User: The target is a CpXC domain-containing protein from Dubosiella newyorkensis: MKARMFEIECPSCHETFFLMRDTYYVKGMDPIAEERLLNGSYFMHRCRKCDTIFTIYHPLLFRSPKKFNLIMSKKKQIETLDENEKQFVVNDPKDFIRLFRILVYEADLNVVDRLEKYLSNHGERLVEFESFDQEQGLFWFYVDHRLMAVRTKE

The starting minibinder is: MKKNEKEAKKILEEAEKILEKPDDKMDNKEAKKLLKKFLKRLEKLAKKSKDDEERDFILWALFKIKKLAKRADFEFVEINI

Where do they meet?

Reply: The binder's third helix lies across the target from R21 and H45 to E130 and Y142, with its second helix reaching target R46. A loop then leads into a binder strand that pairs with target L147 to K153. Structures and outcomes here are all predictions, with no binding measurements behind them. Each step is compared with the reference, the best design so far.

User: Suppose someone swaps in A46L, in the binder's second helix. Is that a predicted upgrade for binding?

Reply: No, a large predicted downgrade. Alanine rests against target R46, whereas the leucine variant has no reliable placement on the target. There may be room only for a small side chain.

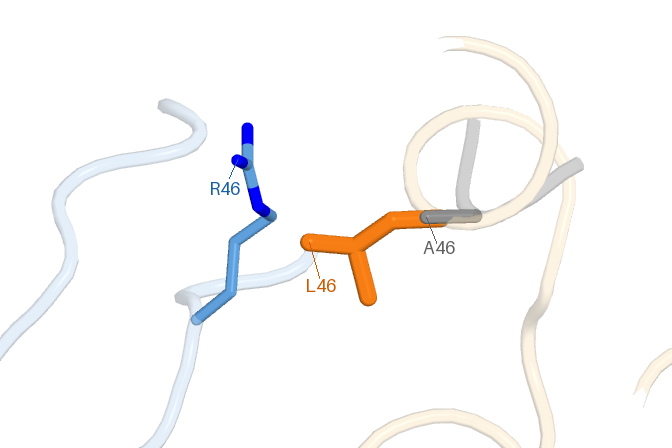
A46L beside target R46, with the old side chain gray, the new one orange and target residues blue. The close-ups each come from a single predicted structure, whose polar contacts are dashed; the text counts only contacts that most of the models share.

User: Is K67R, in the third helix, expected to increase affinity?

Reply: Yes, an increase is expected. Lysine forms a salt bridge with target E130. Arginine keeps it and also lies against that residue, probably helped by its broad, flat tip. Binder D52 and K70 gain contact with target H45 and L147, respectively. The K67R design becomes the reference.

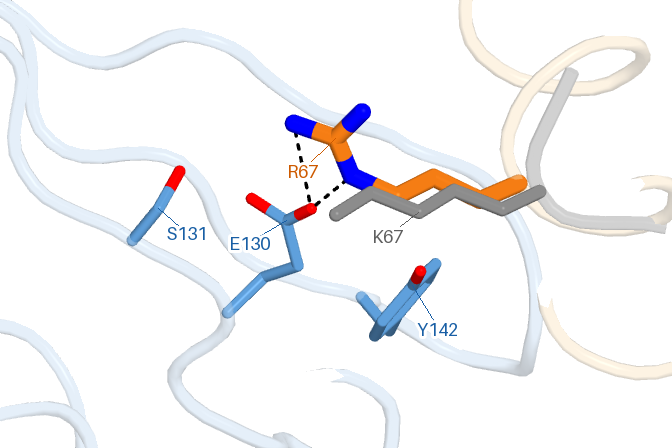
K67R with target E130, S131 and Y142.

User: Could L62Y, in the same helix, cost the binder some of its predicted grip?

Reply: Yes, the modelled grip loosens sharply. Leucine only grazes target R46, yet tyrosine leaves the docking uncertain. That faint contact explains little, though the ring might disturb the binder's own packing.

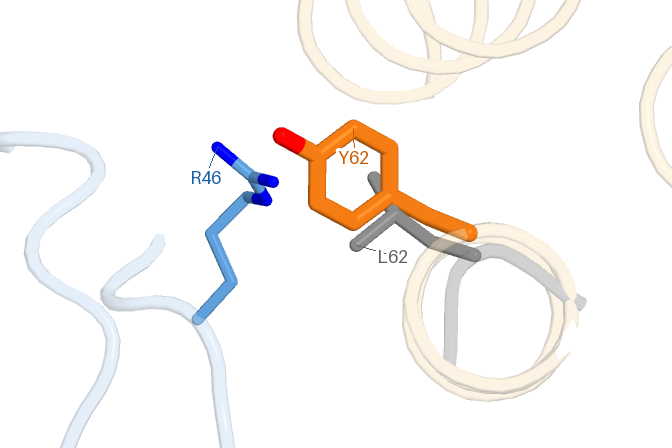
L62Y overlaid on the reference pose, near target R46.

User: Would L59R, a turn earlier, be an upgrade in the predictions?

Reply: No, a large predicted downgrade. Leucine nestles among target M44, H45 and I53, and with arginine no dependable complex emerges. A positive charge probably suits this largely nonpolar patch poorly, especially beside target R46.

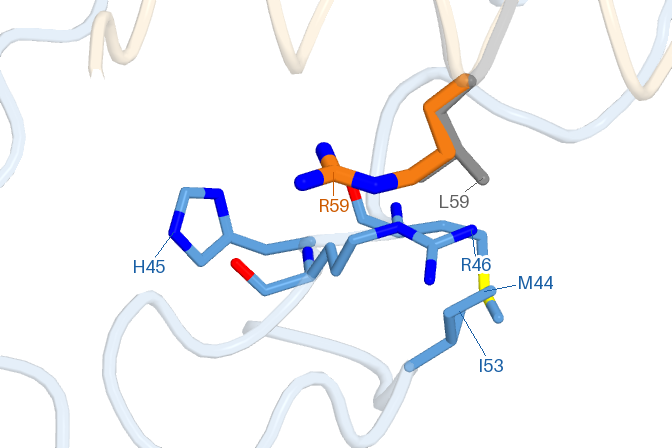
L59R overlaid on the reference pose, with target M44, H45, R46 and I53.

User: Is R71Q, late in the third helix, expected to raise affinity?

Reply: No, a large decrease is expected. Arginine lies against target W140 and L147, while glutamine reaches only L147. Binder K70 also loses its hydrogen bond to the target H145 backbone. Despite gains elsewhere, including a salt bridge from binder D73 to target R146, a long cation beside the tryptophan ring seems preferable.

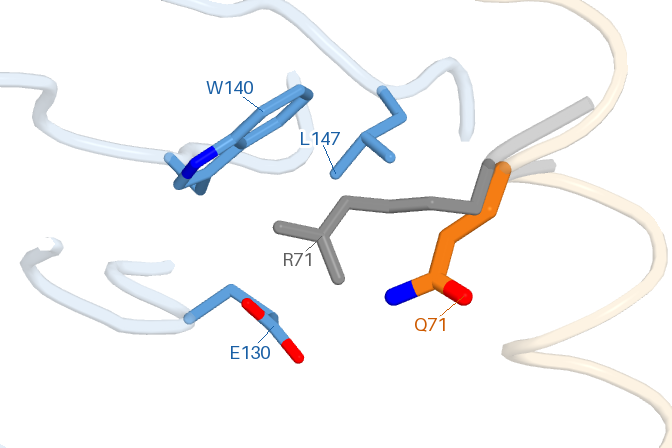
R71Q with target E130, W140 and L147.

User: Could D52Q, early in that helix, weaken the modelled grip?

Reply: Yes, it is predicted to loosen. Aspartate touches target L19 and H45. Glutamine keeps the L19 contact and hydrogen-bonds to H45, but binder D56 loses its own bond to that histidine. The exchange may be a poor one, and it removes a negative charge near target R48.

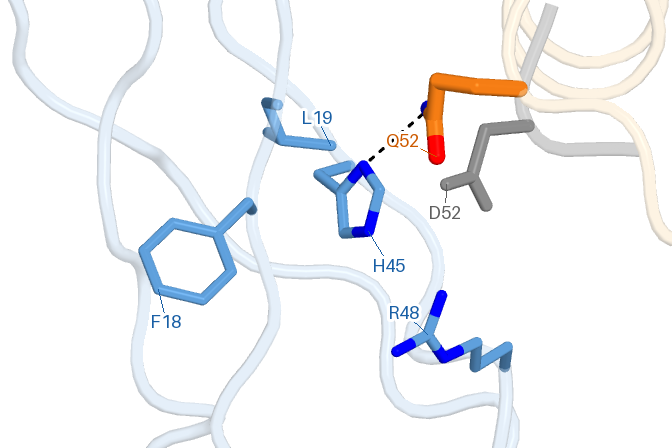
D52Q with target F18, L19, H45 and R48.

User: Suppose the strand takes V77I. Is that a predicted upgrade?

Reply: No, more of a wash in the predictions, so the reference stands. Both branched side chains touch target M148 and V150, and the backbone bonds to target A149 and R151 persist. The extra carbon finds no new partner, and binder I79 loses contact with target L115.

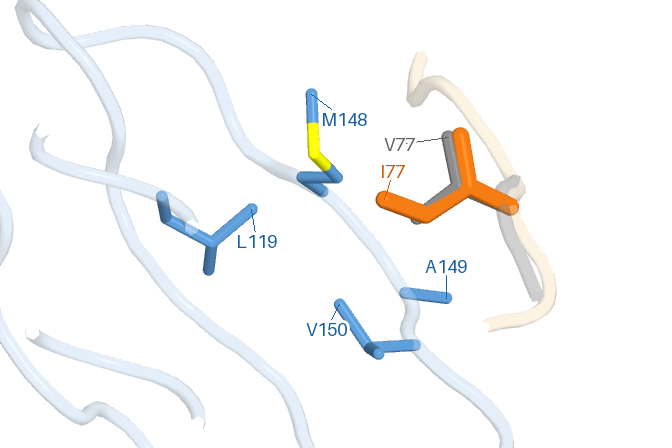
V77I with target L119, M148, A149 and V150.

User: Is V77Y expected to increase affinity?

Reply: No, a decrease is expected. Tyrosine preserves the backbone pairing and the contact with target M148, but loses V150, and binder I81 shifts its contacts. A compact, branched side chain apparently fits better than a ring.

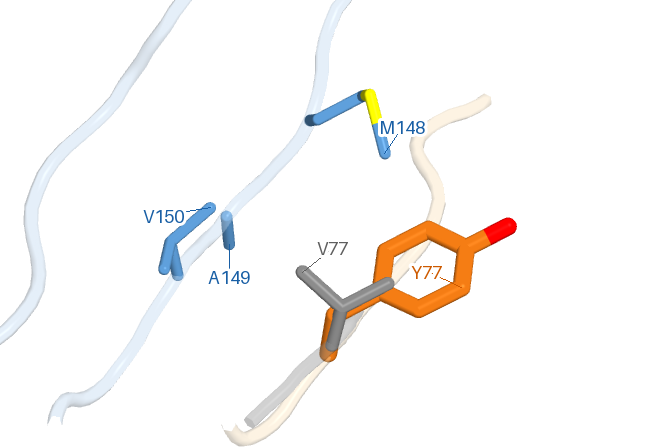
V77Y with target M148, A149 and V150.

User: Could R67M, back in the third helix, cost some predicted grip?

Reply: Yes, the computed grip loosens. Methionine still touches target E130 and adds target N39, but cannot form arginine's salt bridge. Together with the lysine result, this suggests that both charge and shape matter.

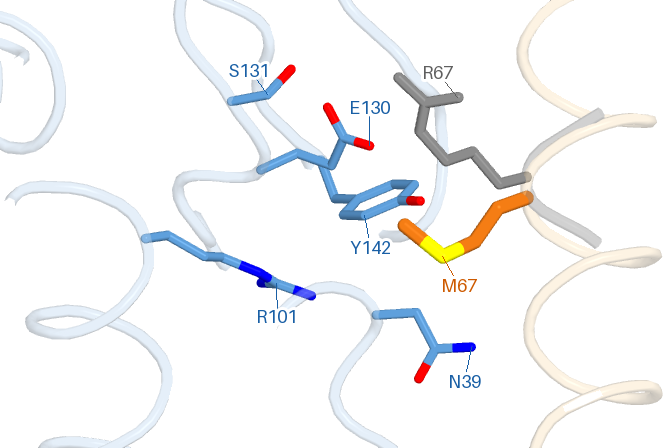
R67M with target N39, R101, E130, S131 and Y142.

User: Would F74I, in the loop before the strand, be a predicted upgrade?

Reply: No, a large predicted downgrade. Phenylalanine spans target W140, L147 and A149, while isoleucine retains only W140. Binder K70 and R71 lose contacts on this patch too, so the ring may help seat its neighbors.

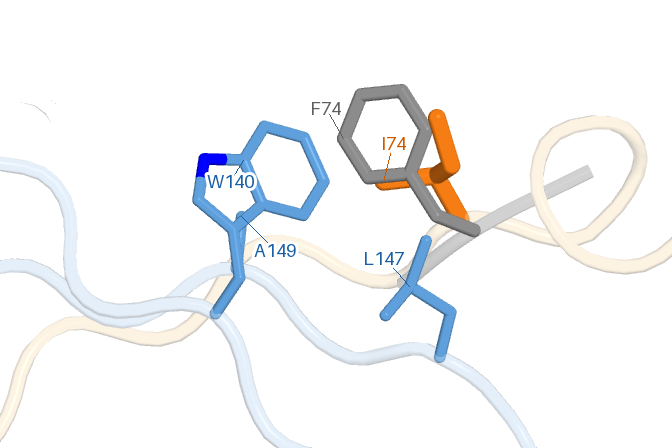
F74I with target W140, L147 and A149.

User: Is K64I, midway along the third helix, expected to improve affinity?

Reply: No, a decline is expected. Lysine's salt bridge to target E35 gives way to a contact with target N39, and binder A46 parts from target R46. A nonpolar touch seems a poor substitute for the charge pair.

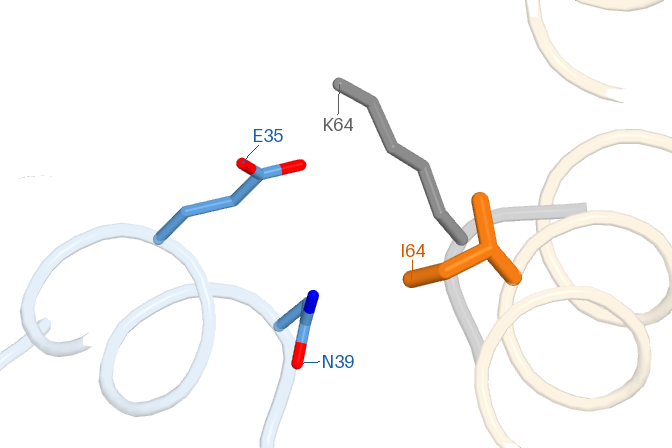
K64I with target E35 and N39.

User: Could F74E, in the loop, reduce the modelled grip?

Reply: Yes, the predicted loss is large. With glutamate replacing the ring against target W140, L147 and A149, the binder finds no convincing position. This nonpolar surface probably wants broad aromatic cover, which neither glutamate nor isoleucine supplies.

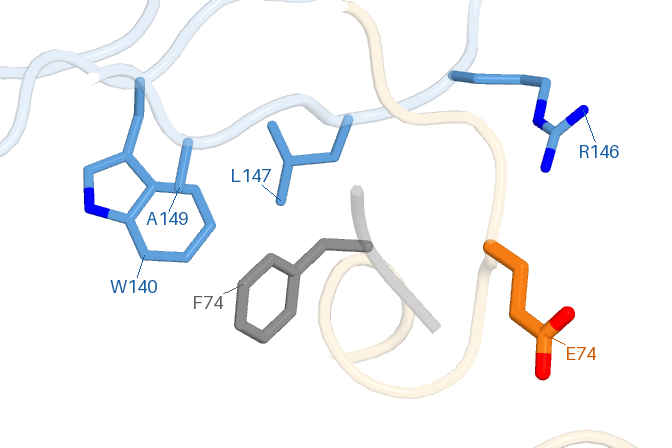
F74E overlaid on the reference pose, with target W140, R146, L147 and A149.

User: Suppose the third helix takes L62M. Is that a computed upgrade?

Reply: No, a predicted downgrade. Methionine, like leucine, only brushes target R46. Binder R71 gains a hydrogen bond to target S131, but binder D52 loses target L19, and binder D56 loses its salt bridge to target R21. As with tyrosine, the effect may be indirect, with leucine helping to position the helix.

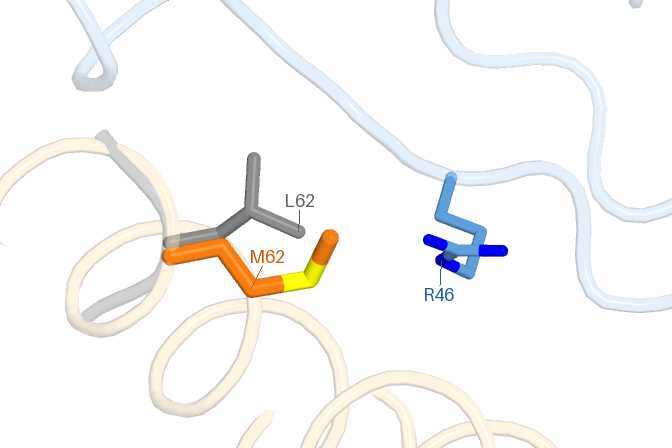
L62M near target R46.

User: Is W60Y, in the same helix, expected to increase affinity?

Reply: Yes, an increase is expected. Tryptophan lies against target E35 and R36, with a backbone hydrogen bond to target N39. Tyrosine keeps all this, sits against N39 as well, and hydrogen-bonds to E35. Binder R71 also gains a bond to target S131. A ring tipped with a hydroxyl seems well suited to this polar surface. W60Y joins K67R in the reference.

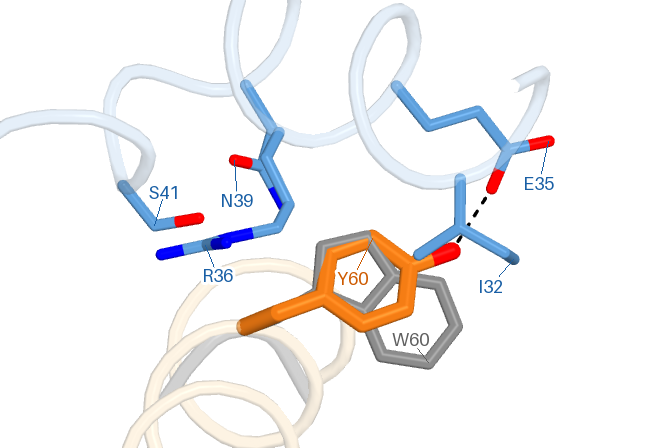
W60Y with target I32, E35, R36, N39 and S41.

User: Could V77N, on the strand, cost any predicted grip?

Reply: Yes, the modelled grip slackens. Asparagine keeps the backbone bonds but loses valine's contacts with target M148 and V150, and binder I81 no longer pairs with target K153. Of the residues tried here, those touching both M148 and V150 fare best.

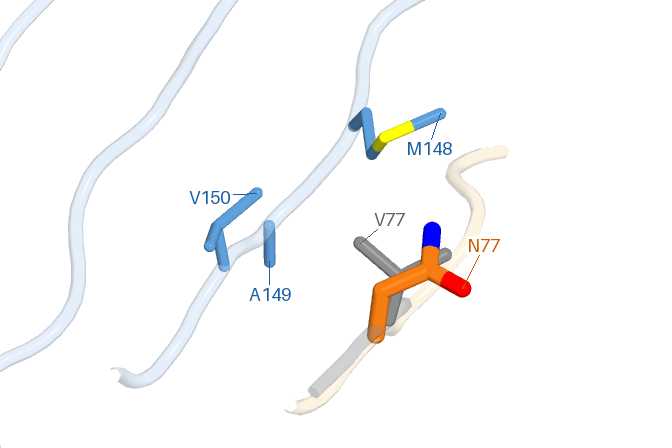
V77N with target M148, A149 and V150.

User: Would L59I, in the third helix, be a predicted upgrade?

Reply: No, predicted binding is much the same, so leucine stays. Isoleucine keeps target M44 and H45 and trades I53 for R46. The patch appears to tolerate a new shape if the side chain remains nonpolar and similar in size.

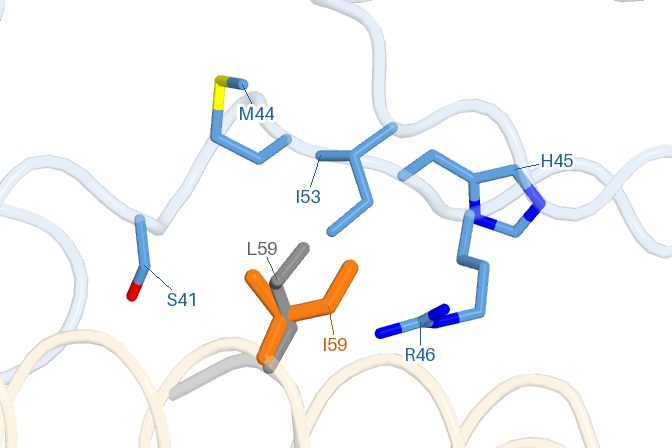
L59I with target S41, M44, H45, R46 and I53.

User: Is R55Q, a turn earlier, expected to raise affinity?

Reply: No, little change is expected, and arginine stays. It lies against target R46 and R48 and hydrogen-bonds to the target C47 backbone, while glutamine merely skims R46. Relief from repulsion with R46 may offset the lost contacts.

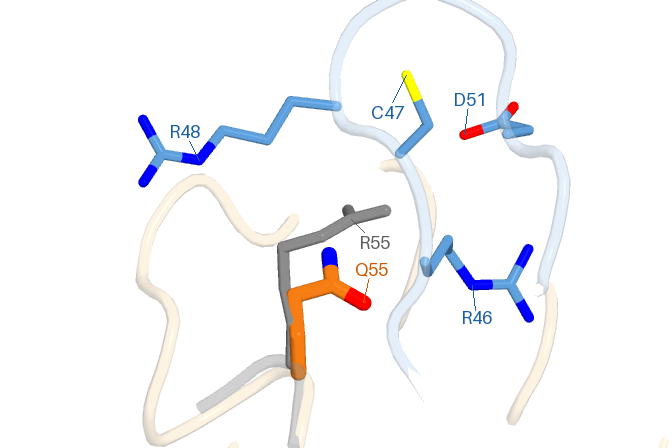
R55Q with target R46, C47, R48 and D51.

User: Could the neighboring mutation D56S loosen the predicted grip?

Reply: Yes, the computed grip weakens. Aspartate forms a salt bridge with target R21 and a hydrogen bond with target H45. Serine has only a faint contact with target R36, and is probably too short and lacks the charge to fill that role.

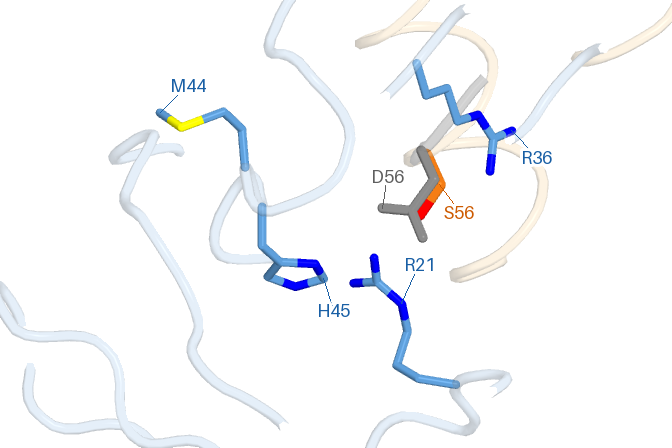
D56S with target R21, R36, M44 and H45.

User: Which design comes out best overall?

Reply: The one carrying K67R and W60Y, which has a confidently modelled interface and far better predicted binding than the start: MKKNEKEAKKILEEAEKILEKPDDKMDNKEAKKLLKKFLKRLEKLAKKSKDDEERDFILYALFKIKRLAKRADFEFVEINI

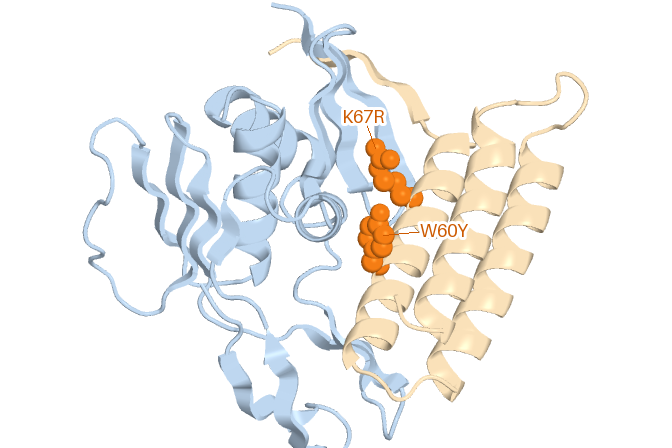
The final complex, with the target pale blue, the binder pale orange and the mutated side chains as orange spheres.

User: What does this target want from a binder?

Reply: Along the third helix, the predictions favor acids at binder positions 52 and 56, near target R48 and R21, and leucine or isoleucine at 59 against target M44 and H45. They favor Y60 and K64 facing target E35, R67 paired with target E130, and R71 beside target W140.

Beyond the helix, they favor binder F74 covering target W140, L147 and A149, and valine or isoleucine at 77 against target M148 and V150. Binder F76, I79 and I81 add nonpolar contacts along the paired strand and its tail, though no step tests them.

The predictions argue against extra bulk at binder position 46, tyrosine or methionine at 62, arginine at 59, isoleucine or glutamate at 74, and tyrosine or asparagine at 77. They also disfavor the neutral replacements tried at 52, 56, 64, 67 and 71, while 55 tolerates losing its charge.